User: The target is a putative Fe-S-cluster oxidoreductase from Archaea: MKNCCLDTHCNRCCTKTNMVLTYQDVQTIEKLGYNTDFFVADLNNWFQLKNTKGRCVFHNGTICVIYDHRPEGCRLYPVVFQKDDGKAILDNDCPQRHCFIITKEKSQQLLILIKTLENERAERKQKKKTKNQKKASQINHST

The starting minibinder is: NINMSDFQNAIETAISIMEKRGEKIEDPEDEKLFEEVKELRDDIKVSDKEIEKYVKQYPDKVKKLAAELLKIIDKFRDKYFLQSN

Backbone model:
Amino acid sequence: MKNCCLDTHCNRCCTKTNMVLTYQDVQTIEKLGYNTDFFVADLNNWFQLKNTKGRCVFHNGTICVIYDHRPEGCRLYPVVFQKDDGKAILDNDCPQRHCFIITKEKSQQLLILIKTLENERAERKQKKKTKNQKKASQINHST
Amino acid sequence: NINMSDFQNAIETAISIMEKRGEKIEDPEDEKLFEEVKELRDDIKVSDKEIEKYVKQYPDKVKKLAAELLKIIDKFRDKYFLQSN
Repeated sequence: MKNCCLDTHCNRCCTKTNMVLTYQDVQTIEKLGYNTDFFVADLNNWFQLKNTKGRCVFHNGTICVIYDHRPEGCRLYPVVFQKDDGKAILDNDCPQRHCFIITKEKSQQLLILIKTLENERAERKQKKKTKNQKKASQINHST
Repeated sequence: NINMSDFQNAIETAISIMEKRGEKIEDPEDEKLFEEVKELRDDIKVSDKEIEKYVKQYPDKVKKLAAELLKIIDKFRDKYFLQSN
């Protein structure tokens, strides 16, 4: 029933995207044949979609070429998380946001996504810490 | 250290965050950084070759800028998560 974005050919969310990716998002896109270096930027252990000339690398100017395999955050958009208030909101940057309702299911999906992203980032940070300790100042194998 | 592609994306991300706020930046040093980064983006946004040239010509400044850009991006993510703009 919701066709506002398709009906208007809106690509606002793909302009200078800041969308962060789960491991599952990365794997799904890799299975389509894309190299991770093509679409993932690692910014302080957040995996973020890349842009080229201010547009998501997967948007060709007309459509998202991976639409059916979009990252989970892109599928939930414009429902986004405002961390200061700890709640889901409709992103003010979406001109079609009036076509959407924040349901309890979408809020739960978003909270689960946020926890997944935070946990994966924390794991990535810890794995780097453990690797650095083994390389530079070894905690003995026998600990 | 940040590679050229991540540096480009850090520049674009930080500017997007700051322009969307439309508000004063709390820390005066962050405000100066934002203005410097906007001028840099304007100077080199024409091509990837211009950003590569800048990175090679000013390696120490690029290191400092990258670190500061990543701090601003983290501040944004601590406050607003998954917002597109």

Advisor: All structures and binding outcomes here are computed rather than measured.

User: How does the binder fare with proline in place of Ser84?

Advisor: It is predicted to bind more tightly and becomes the current lead. The loop serine hydrogen-bonds to target Cys13's backbone and touches target Tyr77, while proline makes no steady contact. Contacts don't explain the gain, though proline may stiffen the tail.

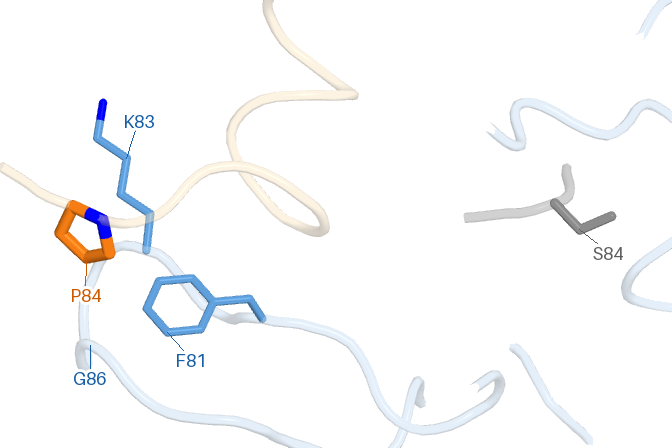
Proline (orange) in place of Ser84 (gray), with target Phe81, Lys83 and Gly86 in blue. Each close-up shows one of several predicted models, with close polar atoms joined by dashes; a bond that most other predictions lack is treated as absent in the text.

User: With proline in place of Leu82, does the binder hold on any differently?

Advisor: Yes, its predicted hold is far weaker, so leucine stays. In this loop, leucine only grazes target Ile114, whereas proline rests against target Leu110 and Ile114. The added contact leaves the loss unexplained.

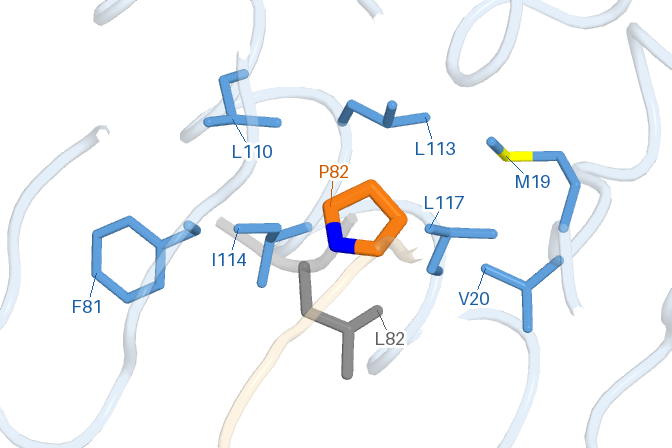
Proline in place of Leu82, with target Leu110, Leu113 and Ile114.

User: Does aspartate in place of Glu12 reduce affinity?

Advisor: No, predicted affinity seems steady, and the current lead stands. The shorter acid in helix 1 trades a hydrogen bond to target Gly54's backbone for contact with target Asn51, apparently an even exchange.

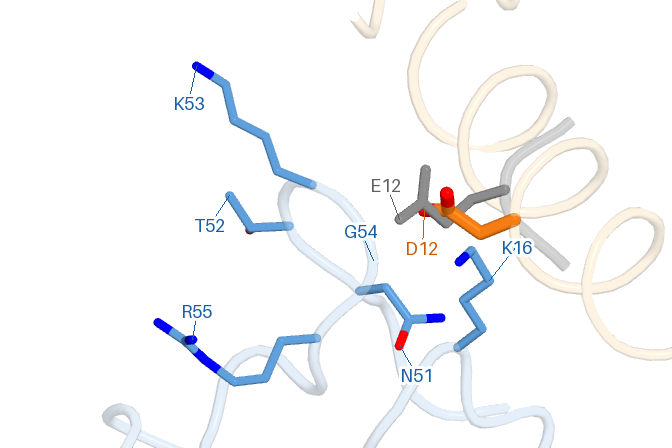
Aspartate in place of Glu12, with target Asn51 and Gly54.

User: Is the binder stronger or weaker with methionine in place of both Leu70 and Arg77?

Advisor: Weaker, by prediction, so neither helix 4 swap is kept. Met70 preserves contact with target Leu43 and Asn44. Met77 still meets target Trp46 but loses target Val20 and the hydrogen bond to Gln48. That may be the cost, though neither swap is isolated.

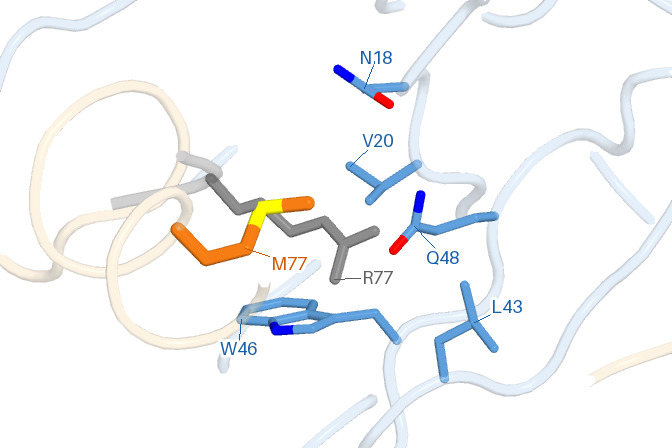
Methionine in place of Arg77, with target Val20, Trp46 and Gln48.

User: Describe binding with lysine in place of Glu12.

Advisor: It is predicted to be far weaker than the current lead's. Glutamate hydrogen-bonds to target Gly54's backbone, while the variant cannot be placed reliably. A positive charge may be unwelcome near target Lys53 and Arg55.

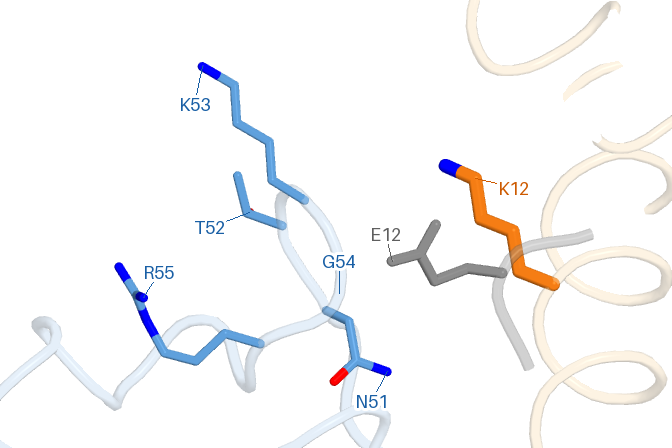
Lysine in place of Glu12, with target Lys53, Gly54 and Arg55.

User: Does glutamine in place of Asn9 change the binder's hold?

Advisor: Yes, it is predicted to hold better, and the swap is kept. Both amides lie against target Ala41 and Lys50 and hydrogen-bond to target Asn51's backbone. Unchanged contacts offer no explanation, though glutamine might reach more comfortably from helix 1.

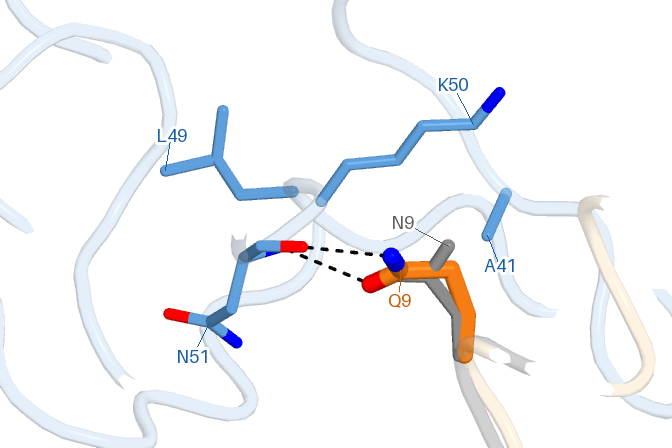
Glutamine in place of Asn9, with target Ala41, Lys50 and Asn51.

User: Does aspartate in place of Glu12, with proline in place of Leu82, reduce affinity?

Advisor: Yes, predicted affinity falls, and the pair is set aside. Asp12 gives up hydrogen bonds to the backbone of target Lys53 and Gly54. Pro82 extends contact from target Ile114 to Leu110 and Leu113, yet that broader packing brings no net benefit.

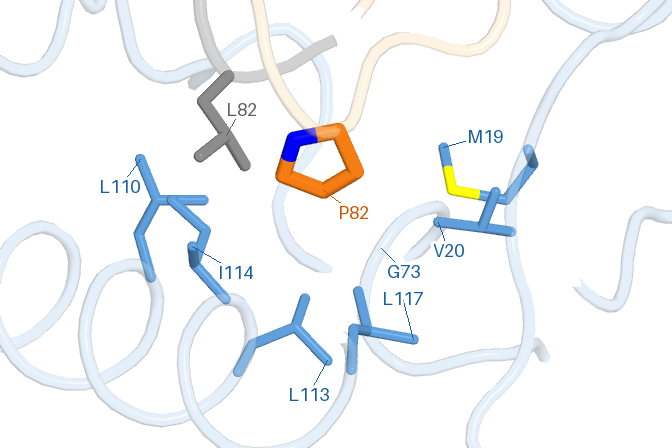
Proline in place of Leu82, with target Leu110, Leu113 and Ile114.

User: Stronger or weaker with tyrosine in place of Ser5 and aspartate in place of Lys20?

Advisor: Far weaker in the prediction, with no trustworthy bound arrangement. In the current lead's first helix, Ser5 hydrogen-bonds to target Lys50, and Lys20 forms a salt bridge with target Asp93. Tyrosine's bulk or repulsion between the aspartates could be responsible.

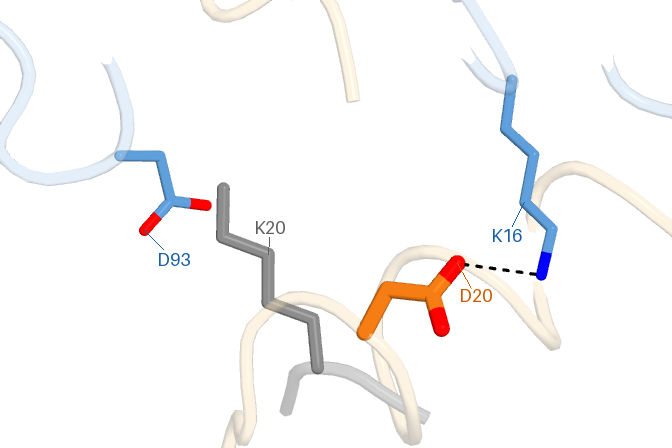
Aspartate in place of Lys20, with target Lys16 and Asp93.

User: How does it bind with alanine in place of Ile15 and leucine in place of the binder's Phe81?

Advisor: More tightly, as modelled, making this the current lead. Phenylalanine meets only target Leu117, whereas leucine nestles among target Val20, Trp46, Ile114 and Leu117. In helix 1, Ala15 sheds a glancing contact with target Lys16. The loop plausibly fits the hydrophobic patch better, but the credit belongs to the pair.

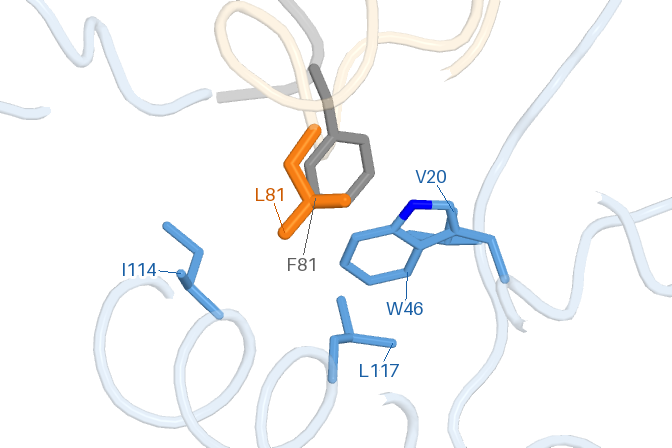
Leucine in place of binder Phe81, with target Val20, Trp46, Ile114 and Leu117.

User: On this background, do aspartate in place of Glu12 and proline in place of Leu82 alter the hold?

Advisor: Yes, the predicted hold improves, and both carry forward. Asp12 loses the bond to target Gly54 and only brushes target Asn51. Pro82 keeps target Leu110, Leu113 and Ile114 but releases Leu117, while binder Leu81 gains target Glu118 and binder Ala10 gains target Leu43. This pair hurt before Ala15 and Leu81 arrived, so perhaps proline's rigid backbone suits a neighbouring leucine.

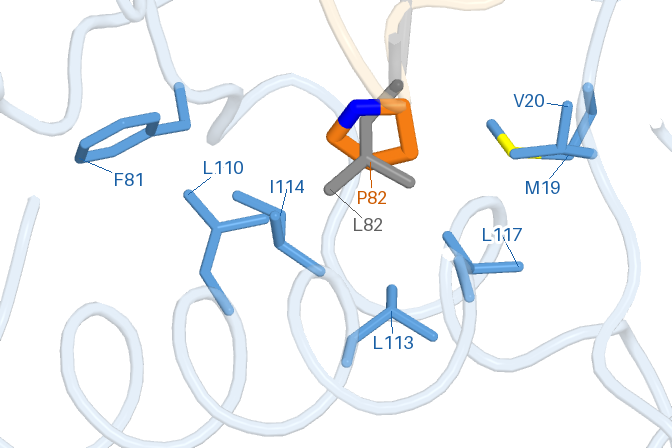
Proline in place of Leu82, with target Leu110, Leu113, Ile114 and Leu117.

User: Does proline in place of Arg77 reduce affinity?

Advisor: Yes, predicted affinity drops sharply. Arginine hydrogen-bonds to target Gln48 and Asn18's backbone and lies against target Val20 and Trp46. Proline retains only Trp46. It cannot donate those bonds and may also distort helix 4.

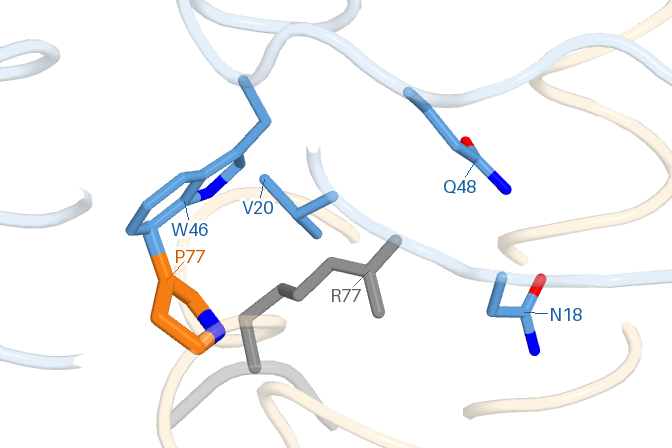
Proline in place of Arg77, with target Asn18, Val20, Trp46 and Gln48.

User: Does glycine in place of Gln9 make a stronger binder or a weaker one?

Advisor: A much weaker one, by prediction. Contacts with target Ala41, Lys50 and Asn51 vanish, leaving a faint touch on target Leu43. Without a side chain, glycine probably leaves a gap and loosens the helix.

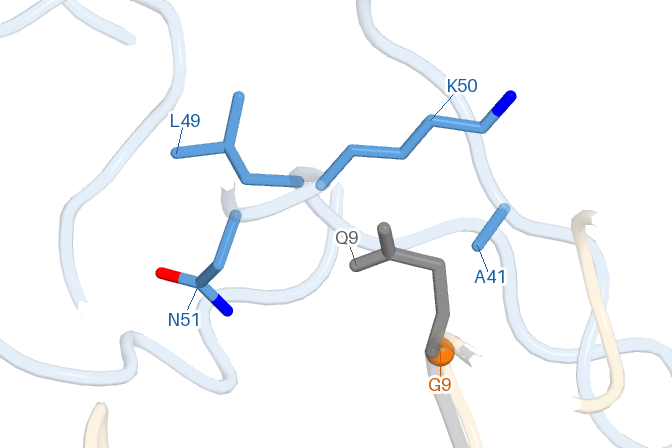
Glycine in place of Gln9, with target Ala41, Lys50 and Asn51.

User: Describe binding with aspartate in place of Gln9 and histidine in place of Lys20.

Advisor: It is expected to be far weaker than the current lead's. Asp9 loses target Ala41 and Asn51 and scarcely reaches Lys50, while His20 forfeits the salt bridge to target Asp93. Both replacements may be too short, and histidine is mostly uncharged, but this round cannot separate their effects.

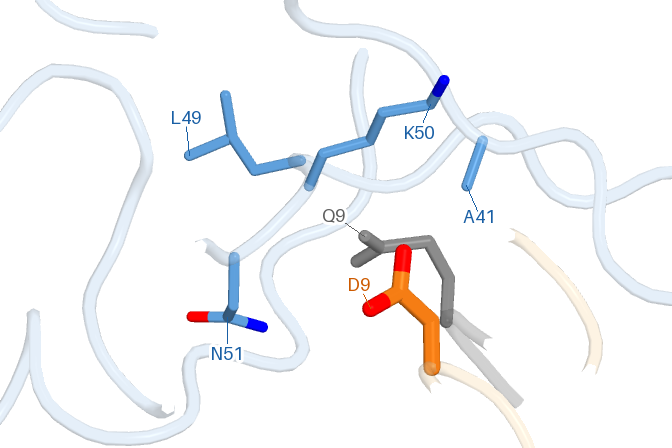
Aspartate in place of Gln9, with target Ala41, Lys50 and Asn51.

User: With valine in place of Ala10 and threonine in place of Leu81, is the hold different?

Advisor: Yes, the modelled hold weakens greatly. Val10 in helix 1 still touches target Leu43. Thr81 keeps target Ile114 but loses Val20, Trp46, Leu117 and Glu118. A small polar residue probably suits that largely greasy patch poorly, although valine may contribute.

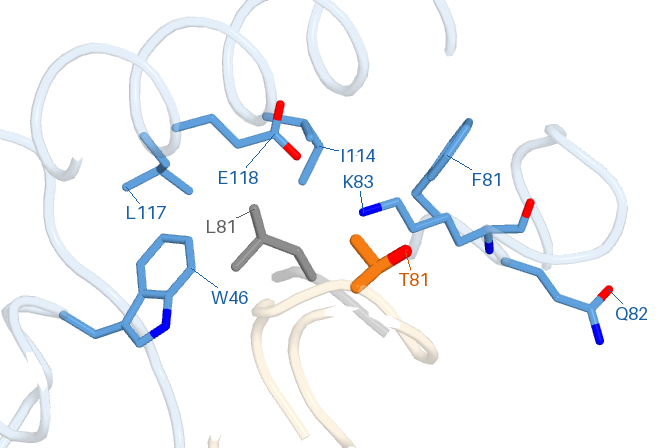
Threonine in place of Leu81, with target Trp46, Ile114, Leu117 and Glu118.

User: Do lysine in place of Arg41 and glutamate in place of Arg77 reduce affinity?

Advisor: Yes, predicted affinity falls steeply, and no dependable complex emerges. In the current lead, Arg41 in helix 2 hydrogen-bonds with target Asn51 and Lys53, and Arg77 with target Asn18 and Gln48. Glutamate cannot replace arginine as a donor, though either swap could matter.

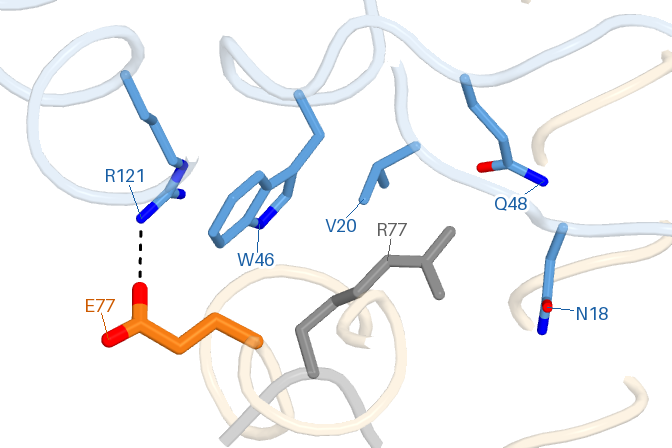
Glutamate in place of Arg77, with target Asn18, Trp46 and Gln48.

User: Stronger or weaker with alanine in place of Asp74?

Advisor: Neither; predicted binding is about equal, so aspartate stays. Alanine removes helix 4's salt bridge to target Arg121 and a hydrogen bond to target Asn44. Binder Leu81 also loses some packing, but new backbone hydrogen bonds from binder Leu70 and Leu81 may compensate.

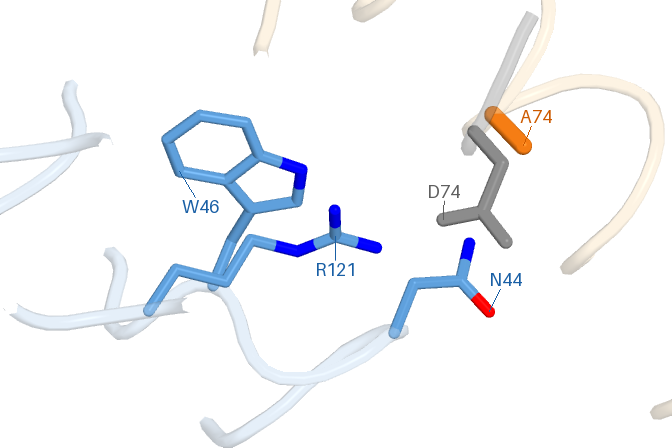
Alanine in place of Asp74, with target Asn44, Trp46 and Arg121.

User: How does it bind with threonine in place of Asp12 and serine in place of Lys79?

Advisor: Far more weakly, according to the prediction. Both original residues only skim the target, whereas Thr12 meets target Lys16 and Asn51, and Ser79 in helix 4 makes a backbone hydrogen bond with target Lys83. However, binder Ala10, Leu40 and Arg41 lose contacts. Those losses or the missing charges may outweigh the gains.

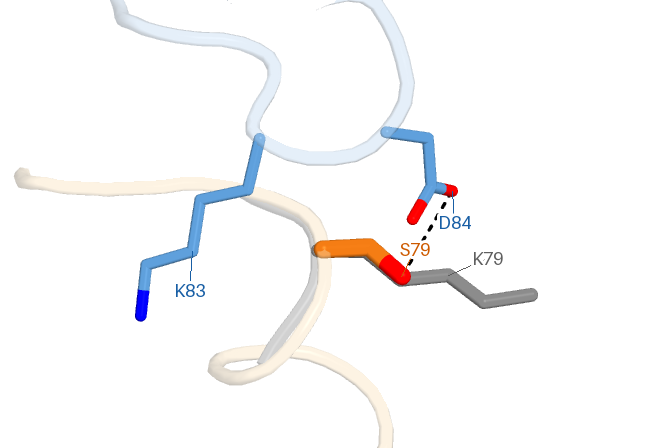
Serine in place of Lys79, with target Lys83 and Asp84.

User: Which design is best overall?

Advisor: The one carrying Gln9, Asp12, Ala15, Leu81, Pro82 and Pro84, predicted to bind far better than the start through a confidently modelled interface: NINMSDFQQAIDTAASIMEKRGEKIEDPEDEKLFEEVKELRDDIKVSDKEIEKYVKQYPDKVKKLAAELLKIIDKFRDKYLPQPN

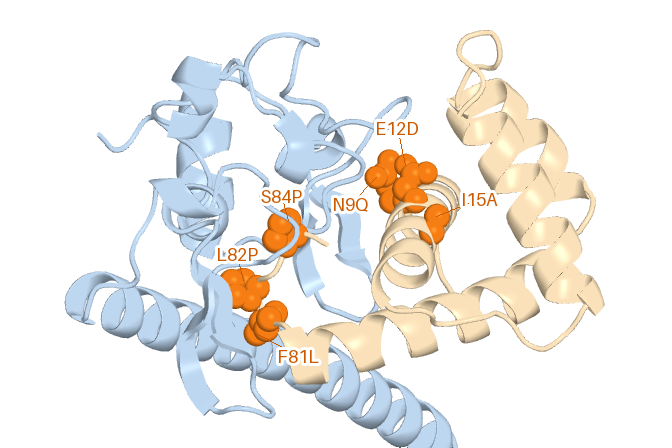
The final complex, with the target pale blue, the binder pale orange and the changed side chains as orange spheres.

User: What does this target want from a binder?

Advisor: The predictions favor hydrogen-bonding helices and a hydrophobic tail. Binder position 9 prefers a long amide reaching target Ala41, Lys50 and Asn51. Position 77 prefers arginine, which lies against target Trp46 while bonding to Asn18 and Gln48. Paired swaps suggest leucine at 81 for the patch around target Val20, Trp46, Ile114 and Leu117, and lysine at 20 facing target Asp93. An acid suits position 12, and proline suits 84, but proline at 82 is favored only alongside Asp12, Ala15 and Leu81. Binder Asp74's salt bridge appears dispensable.

The predictions argue against glycine or aspartate at 9, lysine at 12, replacing Arg77 and, less certainly, losing the positive charge at 20 or placing a small polar residue at 81.